Design review: an antibody Fv against a LytTR-family DNA-binding protein from Flavihumibacter petaseus

The target was a putative LytTR-family DNA-binding protein from Flavihumibacter petaseus, and the binder was an antibody Fv. Every structure described here was modelled, and every binding effect was inferred from those models; nothing was measured in the laboratory.

Target sequence: MENETIMQIDQIWVRKRGSLIPVPVMAIQYISVVNQHCMIHAGEFTLQVRYNLGTLQEWLPNDVFFRVHRKYVVNAKFVTTLRRNSVNIGEMQFPLSRANRRRLFEVLSQNRIGRRRRKASKPGLGA

Starting design: VH: EVQLQESGPSLVKPSQTLSLTCSVTGDSIDKGSWSWIRKFPGNKLEYMGYILYNDYTFYHPSLKSRISITRDTSKNQYYLQLNSVTTEDTATYYCASSGLKVWGAGTTVTVSS VL: DIVLTQSPATLSVTPGDSVSLSCRASQSVYSNLHWYQQKSHESPRLLIKYASQRASGIPSRFSGSGSGTDFTLSINSVETEDFGMYFCQQNDEELLTFGGGTKLEIK

Folding the sequences together gives this model.
């Protein structure tokens, strides 16, 4: 039995109005881009910050947070529904390319306890 | 179709611990965020805190020393515990789903000798 | 804390009137402001999220506008079922806060 060492980043620090604000990584559900800002949706709150999405993504665990669209990064642990061309966190729906769907599906299917769907046909190894 | 319902005592004596249960049907508390809110006499709403699927919690700073929010996924329930209550804790207590979209019916708790 | 000030405290109207309810934030909350309705003996009901987005199932007579510090909930042609309390709520920071409410009552 081999356990991967889990990198524990408890929070990230972002600048808002001249102050550094801690954002608990475990609370982050998704990040979106609006008008050249990022909106960090965490817990029950939303934080507007001046960072590009790629920079924020690099600060976050890449086995949990996925770039599903050029404007969206999602936390796979909050995904409620995976559809053909989209993914949901609750009622929020995010566009999803077929390549990104395949990657996200692989992460979601590693957690068999949390899935009650029929054994979905995995994509073949085709791309 | 998501429904939340609060349960617990309607009367608590000062200095005691208030314990409430939120029972969730139509959705699993294994995902998302689950909140407690209270409404004081006079219609003032106060956000108390939340618990996430991974047990991360946030608490109102004024309550932080005496509040606890926990969950039991096997029962699909989450809980509020408020220690050392005073008459100022008399309120109607609500539980609510992610985004405060669906609220329970509320339970009125009176703190009185 | 971000303080939300709602006005008026009470608004008396006749069914069929159109009304506007105000919420002012003590600092910019951008568009992170939401509106709830609470009728007598009922729990709060989400009406508008993110300043202007109607929640699922909310009639089109409800609309929201504003950003920054000044927000408005508009009800076009009030119906008898609309009387009750209305609250604004911000989530621009982890400590969520609510306004003091506006009571919409029949004239």
């Amino acid at each position: 039995m081999e356990n991967e060492t889990i990198m524990q980043i408890d929070q990230i620090w972002v600048r808002k109005r001249g102050s550094l604000i801690p954002v608990p990584v475990m609370a982050i559900q998704y990040i979106s881009v609006v008008n050249q800002h990022c909106m960090i949706h965490a817990g029950e709150f939303t934080l507007q910050v001046r960072y590009n999405l790629g920079t924020l993504q690099e600060w976050l665990p890449n086995d949990v947070f996925f770039r599903v669209h050029r404007k969206y990064v999602v936390n796979a642990k909050f995904v409620t529904t995976l559809r053909r061309n989209s993914v949901n966190i609750g009622e929020m729906q995010f566009p999803l390319s077929r390549a990104n769907r395949r990657r996200l599906f692989e992460v979601l299917s590693q957690n068999r306890i949390g899935r009650r769907r029929r054994k979905a046909s995995k994509p073949g190894l085709g791309a | 179709e998501v429904q939340l319902q609060e349960s617990g005592p309607s009367l608590v004596k000062p200095s005691q611990t208030l314990s409430l249960t939120c029972s969730v049907t139509g959705d699993s508390i294994d995902k998302g965020s689950w909140s407690w809110i209270r409404k004081f006499p006079g219609n003032k709403l106060e956000y108390m805190g939340y618990i996430l699927y991974n047990d991360y919690t946030f608490y109102h700073p004024s309550l932080k020393s005496r509040i606890s929010i926990t969950r039991d996924t096997s029962k699909n329930q989450y809980y509020l515990q408020l220690n050392s209550v005073t008459t100022e804790d008399t309120a109607t207590y609500y539980c609510a789903s992610s985004g405060l979209k669906v609220w329970g019916a509320g339970t009125t708790v009176t703190v009185s000798s | 804390d971000i303080v939300l000030t709602q006005s008026p405290a009470t608004l008396s109207v006749t069914p069929g009137d159109s009304v506007s309810l105000s919420c002012r934030a003590s600092q910019s909350v951008y568009s992170n402001l939401h509106w709830y309705q609470q009728k007598s003996h009922e729990s709060p009901r989400l009406l508008i999220k993110y300043a202007s987005q109607r929640a699922s199932g909310i009639p089109s007579r409800f609309s929201g506008s504003g950003s920054g510090t000044d927000f408005t909930l508009s009800i076009n042609s009030v119906e008898t079922e609309d009387f009750g309390m209305y609250f604004c709520q911000q989530n621009d920071e982890e400590l969520l806060t609510f306004g003091g409410g506006t009571k919409l009552e029949i004239k």

Binder residues carry the prefix H: (heavy chain) or L: (light chain), target residues are called target residues, and numbering runs sequentially along each chain.

In the starting model, both chains gathered around target Glu44. H:Ser33 hydrogen-bonded to it, the backbone of H:Gly99 did the same, and L:Leu96 lay against it. In CDR-H2, H:Tyr50, H:Leu52, H:Tyr53 and H:Tyr56 covered a surface running from target Pro24 and Ala27 to Phe78, while H:Asn54 hydrogen-bonded to the backbone of target Met26. Charge mattered at two edges: H:Lys101 paired with target Glu91, and L:Asp92 with target Lys16. L:Asn91 bridged to the backbone of target Glu44 and rested on target Phe45.

The first mutant combined H:Gly32Arg in CDR-H1 with L:Asp92Thr in CDR-L3. Predicted affinity was essentially unchanged, and the parent sequence stayed as it was. H:Gly32 had made no lasting contact, and H:Arg32 only grazed target Gly90 and Glu91. L:Asp92 had held target Lys16 through a salt bridge and a backbone hydrogen bond; L:Thr92, having no charge, kept only light contact there. That loss did not register as a net cost in this pair.

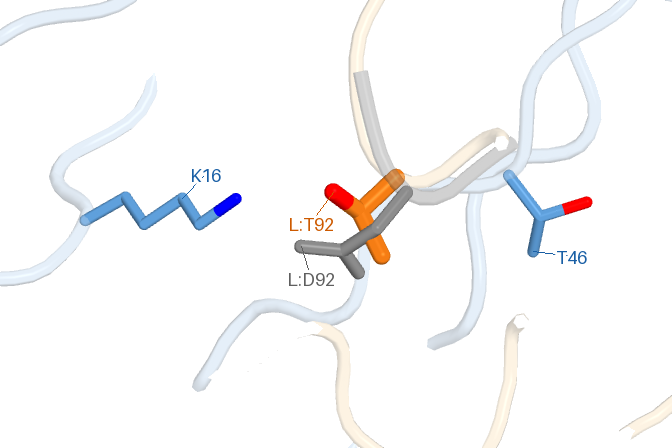
L:Asp92Thr beside target Lys16 and Thr46, with the old side chain in gray, the new one in orange and target residues in blue. Each close-up shows one of several predicted models, with close polar atoms joined by dashes; only those that persist from model to model count as bonds in the text.

Next came H:Ser98Gly in CDR-H3 with L:Leu96Phe in CDR-L3. Predicted affinity decreased, so neither swap was kept. H:98 touched target Glu44 only lightly before and after. L:Phe96 still lay against target Glu44 and also reached target Phe45, but the hydrogen bond from H:Asn54 to target Met26 disappeared. Extra aromatic contact evidently did not make up for whatever was lost, and the pair leaves the responsible swap open.

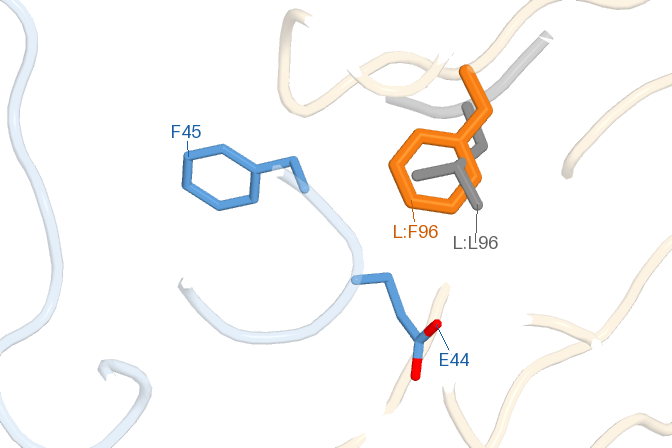
L:Leu96Phe beside target Glu44 and Phe45.

The third mutant carried H:Tyr56Phe in CDR-H2 and L:Tyr30Glu in CDR-L1. Predicted affinity increased, and both swaps entered the parent sequence. H:Phe56 held the same place against target Pro24 and Ala27 as the tyrosine had. L:Tyr30 had rested on target Gln48; L:Glu30 kept that contact and added salt bridges to target Lys16 and Arg17. An acid facing two basic residues is a likely contributor, though the swaps were not separated.

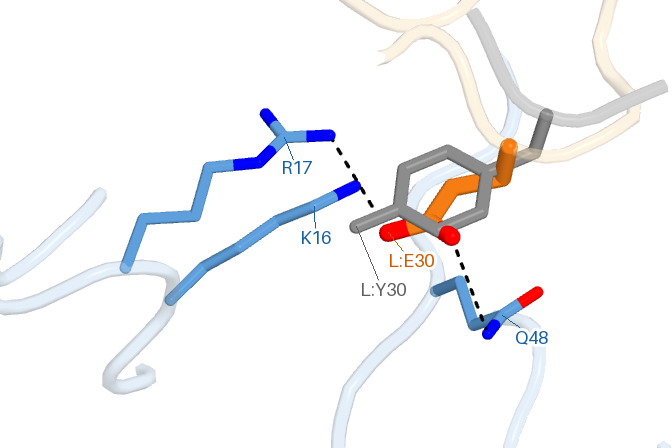
L:Tyr30Glu beside target Lys16, Arg17 and Gln48.

H:Ser33Leu in CDR-H1 was then paired with L:Glu94Leu in CDR-L3. Predicted affinity decreased sharply, and the parent sequence was retained. In the parent, H:Ser33 hydrogen-bonded to target Glu44 and L:Glu94 lay against target Phe45. The mutant gave no binding model reliable enough to read, so its new contacts cannot be described. Replacing a small polar residue with a bulky greasy one beside target Glu44 may have hurt, but the model cannot confirm it.

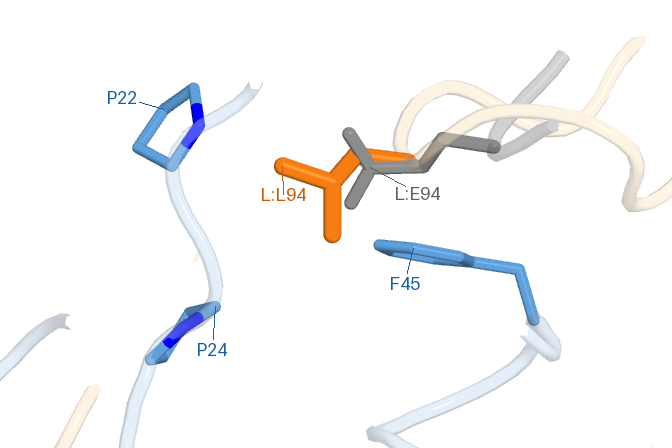
L:Glu94Leu beside target Pro22, Pro24 and Phe45.

The fifth mutant joined H:Tyr53Leu in CDR-H2 to L:Asp92Ser in CDR-L3. It showed an increase in predicted affinity, and both swaps were carried forward. H:Tyr53 had hydrogen-bonded to the backbone of target Lys77 and lain over Lys77 and Phe78; H:Leu53 kept only the packing. L:Asp92 gave up salt bridges to target Lys16 and Arg17, leaving L:Ser92 in light contact. H:Asn54 also lost its bond to target Met26, while H:Lys31 gained one to the backbone of target Lys77. The contacts listed do not explain the gain.

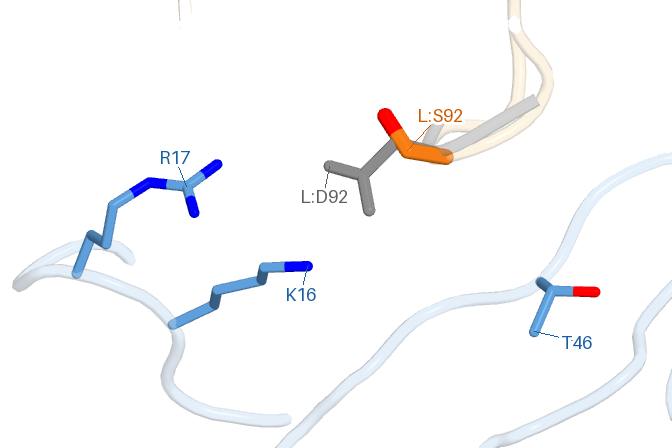
L:Asp92Ser beside target Lys16, Arg17 and Thr46.

In the sixth, H:Gly32Asn in CDR-H1 accompanied H:Phe58Gly in the CDR-H2 region. Predicted affinity increased again, and both became part of the parent sequence. Neither new side chain held a lasting contact with the target, and H:Phe58 had held none before. The visible change was nearby: H:Asn54 recovered its hydrogen bond to the backbone of target Met26 and settled against target Phe78, while H:Leu53 let go of target Lys77. Any benefit was therefore probably indirect.

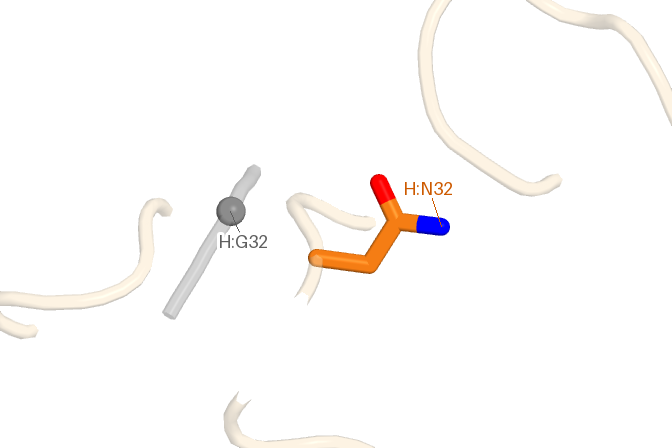
H:Gly32Asn, with no target residue close enough to be drawn.

H:Ser33Val and L:Ser92Asp formed the seventh mutant. Predicted affinity fell steeply, and the parent sequence stood. H:Ser33 had hydrogen-bonded to target Glu44; H:Val33 could only pack against target Gly43 and Glu44, although H:Ser35 picked up a hydrogen bond to Glu44. L:Asp92 restored the salt bridge to target Lys16. Meanwhile H:Asn54 lost its bond to target Met26. The regained charge pair clearly did not rescue the combination.

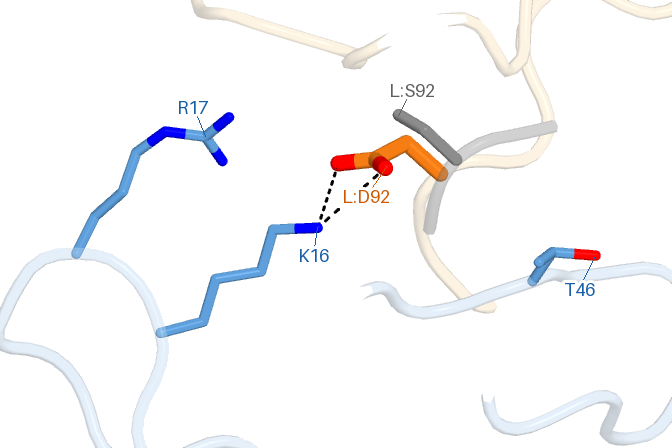
L:Ser92Asp beside target Lys16, Arg17 and Thr46.

The eighth mutant paired L:Ser28Asn in CDR-L1 with L:Asn91Gln in CDR-L3. Here predicted affinity decreased, and neither swap was adopted. L:Asn28 gained a backbone hydrogen bond to target Arg17. L:Gln91 kept the hydrogen bonds its predecessor had made, to the backbones of target Glu44 and Thr46, but no longer rested on target Phe45. The longer side chain may have fitted less well there.

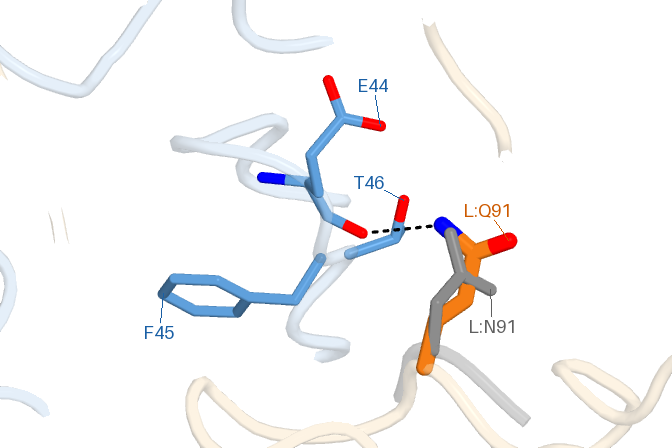
L:Asn91Gln beside target Glu44, Phe45 and Thr46.

H:Ser35Ala in CDR-H1 was tested with H:Leu53Tyr, which returned the original CDR-H2 tyrosine. A large drop in predicted affinity followed, and the parent sequence was unchanged. H:Ser35 had only brushed target Glu44, and H:Ala35 made no lasting contact. H:Tyr53 hydrogen-bonded to the backbones of target Lys77 and Phe78 and covered both, yet H:Asn54 lost its packing on Phe78. More contacts at position 53 did not mean a better prediction.

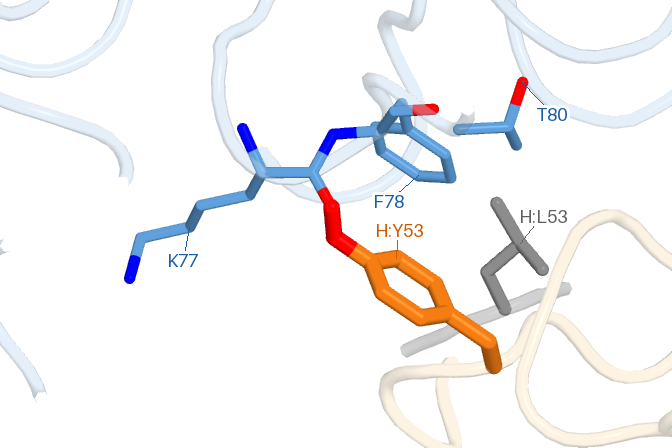
H:Leu53Tyr beside target Lys77, Phe78 and Thr80.

The tenth mutant held H:Leu52Gly in CDR-H2 and L:Glu30Asp in CDR-L1. Predicted affinity decreased sharply, leaving the parent sequence in place. H:Leu52 had covered target Ala27, Gly43 and Phe78; H:Gly52, with no side chain, covered nothing, and the whole binding pose shifted. H:Asn54 lost both its contacts. L:Asp30 kept the salt bridge to target Lys16 and the contact with Gln48, so the lost leucine looks the likelier cause, though this is unproven.

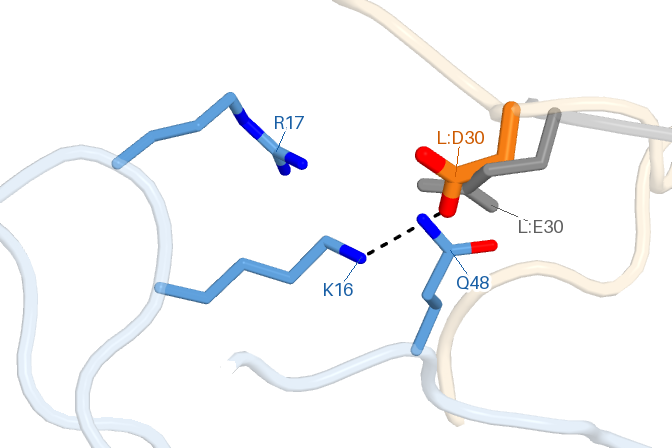
L:Glu30Asp beside target Lys16, Arg17 and Gln48.

Two light-chain swaps followed, L:Glu30Ser in CDR-L1 and L:Glu93Phe in CDR-L3. Predicted affinity dropped by a wide margin, and neither was kept. L:Ser30 exchanged the salt bridge to target Lys16 for a hydrogen bond to target Gln48. L:Phe93 made only glancing contact with target Lys16 and Phe45, while L:Glu94 and L:Leu96 lost their packing on target Phe45 and Glu44. Removing negative charge near target Lys16 may have contributed.

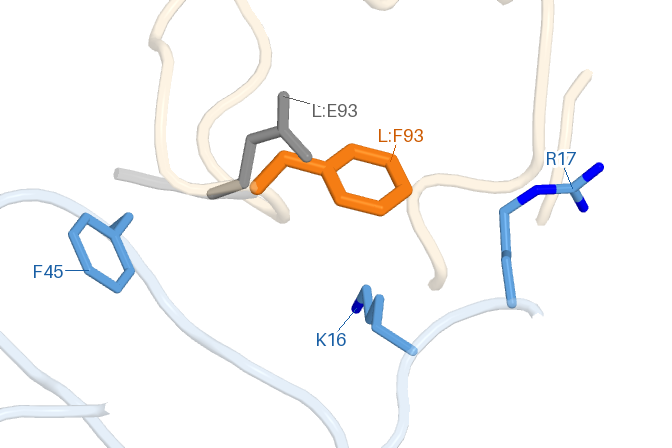
L:Glu93Phe beside target Lys16, Arg17 and Phe45.

The twelfth mutant brought H:Asn54Glu in CDR-H2 together with L:Leu96Val in CDR-L3. Predicted affinity was far lower, and the parent sequence remained. H:Asn54 had bonded to the backbone of target Met26 and rested on target Phe78; H:Glu54 turned instead to a salt bridge with target Lys77. The shorter L:Val96 only skimmed target Glu44. A new charge pair did not offset the combined losses.

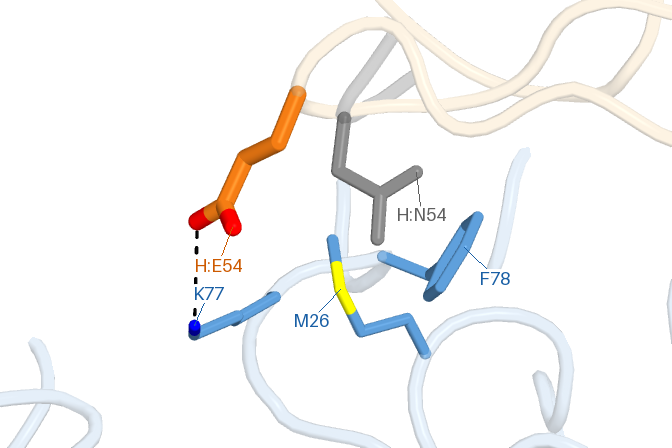
H:Asn54Glu beside target Met26, Lys77 and Phe78.

H:Asn54Asp was then joined by L:Asn32His in CDR-L1. Predicted affinity again decreased greatly, and both swaps were set aside. H:Asp54 also paired with target Lys77 and abandoned target Met26 and Phe78. L:His32 packed more fully on target Met39 and Thr46 than the asparagine had. At position 54, then, neither acid's salt bridge accompanied a better prediction.

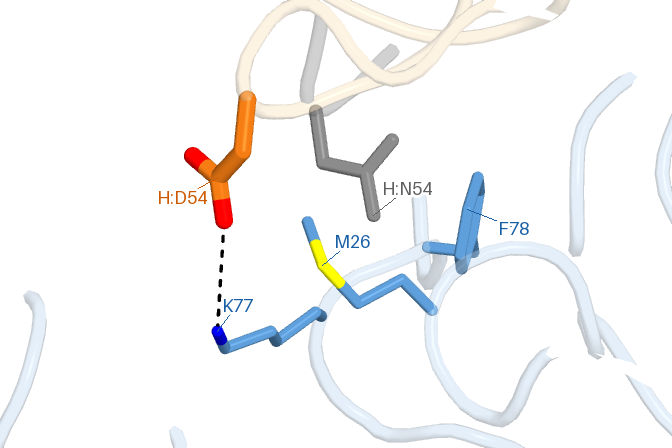
H:Asn54Asp beside target Met26, Lys77 and Phe78.

The next mutant carried H:Ser33Val and H:Leu52Asn. Predicted affinity decreased, though less severely than in the preceding mutant, and the parent sequence held. H:Val33 again replaced a hydrogen bond to target Glu44 with packing on Gly43 and Glu44. H:Asn52 bonded to the backbone of target Met26 and kept target Phe78, but gave up Ala27 and Gly43, while H:Asn54 lost its own contacts with Met26 and Phe78. A polar side chain probably suited this greasy patch less well than leucine.

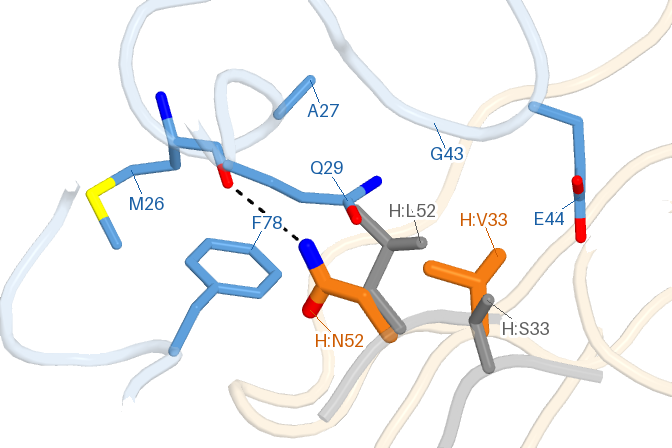
H:Leu52Asn and H:Ser33Val beside target Met26, Ala27, Gln29, Gly43, Glu44 and Phe78.

L:Asn91Ile and L:Leu96Ile, both in CDR-L3, made up the following mutant. Predicted affinity held level, and the parent sequence was not replaced. L:Ile91 could not make the side-chain hydrogen bond to the backbone of target Glu44, but it kept target Phe45 and the backbone pairing with Thr46. L:Ile96 touched both Glu44 and Phe45. H:Ser98 gained a hydrogen bond to Glu44 as H:Ser33 lost one, which may have helped balance the result.

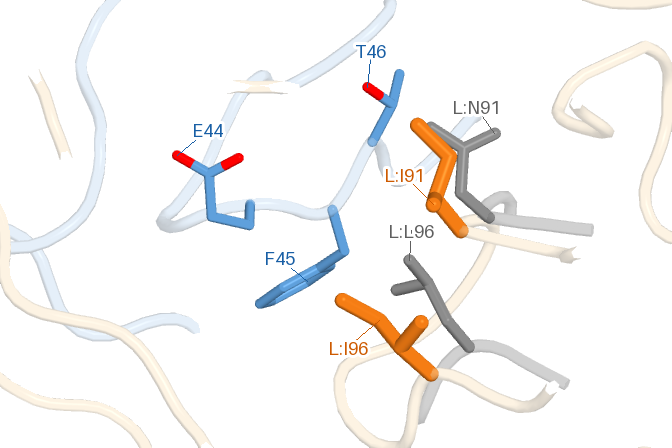
L:Asn91Ile and L:Leu96Ile beside target Glu44, Phe45 and Thr46.

H:Ser98Asp and H:Gly99Arg, neighbours in CDR-H3, were tried together. There was no real change in predicted affinity, and neither was adopted. H:Asp98 stayed in light contact with target Glu44. H:Arg99 kept the backbone hydrogen bond to Glu44 and added a salt bridge to target Glu91, a residue H:Lys101 already engaged, so the extra positive charge may have been largely redundant.

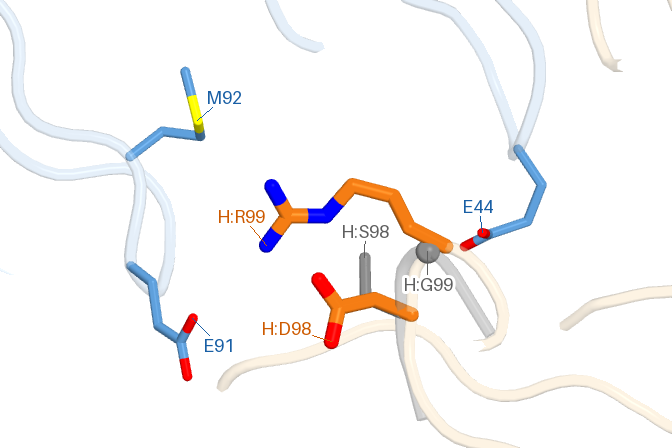
H:Gly99Arg and H:Ser98Asp beside target Glu44, Glu91 and Met92.

The best design was therefore the parent sequence established by the sixth mutant. It carried H:Gly32Asn, H:Tyr53Leu, H:Tyr56Phe, H:Phe58Gly, L:Tyr30Glu and L:Asp92Ser, and its predicted affinity was far higher than that of the starting design.

Final design: VH: EVQLQESGPSLVKPSQTLSLTCSVTGDSIDKNSWSWIRKFPGNKLEYMGYILLNDFTGYHPSLKSRISITRDTSKNQYYLQLNSVTTEDTATYYCASSGLKVWGAGTTVTVSS VL: DIVLTQSPATLSVTPGDSVSLSCRASQSVESNLHWYQQKSHESPRLLIKYASQRASGIPSRFSGSGSGTDFTLSINSVETEDFGMYFCQQNSEELLTFGGGTKLEIK

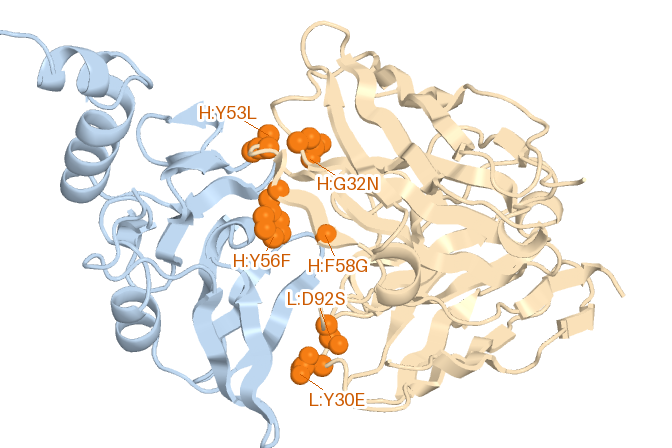
The whole final complex, with the target in pale blue, the binder in pale orange and the side chains that differ from the start as orange spheres.

The predictions favor a binder that centers on target Glu44 and covers the greasy surface beside it. H:33 seems to want a small polar residue: leucine and valine appeared only in mutants that lost ground, though always with a partner swap. H:52 favors leucine over target Ala27, Gly43 and Phe78; glycine and asparagine both accompanied losses. H:54 favors neutral asparagine, bonded to the backbone of target Met26. Aspartate and glutamate there were drawn to target Lys77 in mutants that did much worse. H:53 favors leucine over tyrosine, and H:56 accepts phenylalanine, again on evidence from paired swaps.

On the light chain, L:30 favors an acid facing target Lys16. Glutamate arrived with a gain and serine with a large loss, while aspartate kept the contacts but was never tested alone. L:92 does not appear to need its acid, since serine arrived with a gain and threonine with no change. L:91 and L:96 tolerated isoleucine together, whereas glutamine at 91, and phenylalanine or valine at 96, appeared only in weaker pairs. H:Lys101 already answers target Glu91, and added positive charge nearby brought no predicted benefit.

Above all, the predictions caution against counting contacts. Several mutants gained salt bridges or hydrogen bonds and still fell behind, often as H:Asn54 lost its hold. Because every mutant carried two swaps, testing them singly would be the surest way to sharpen these lessons.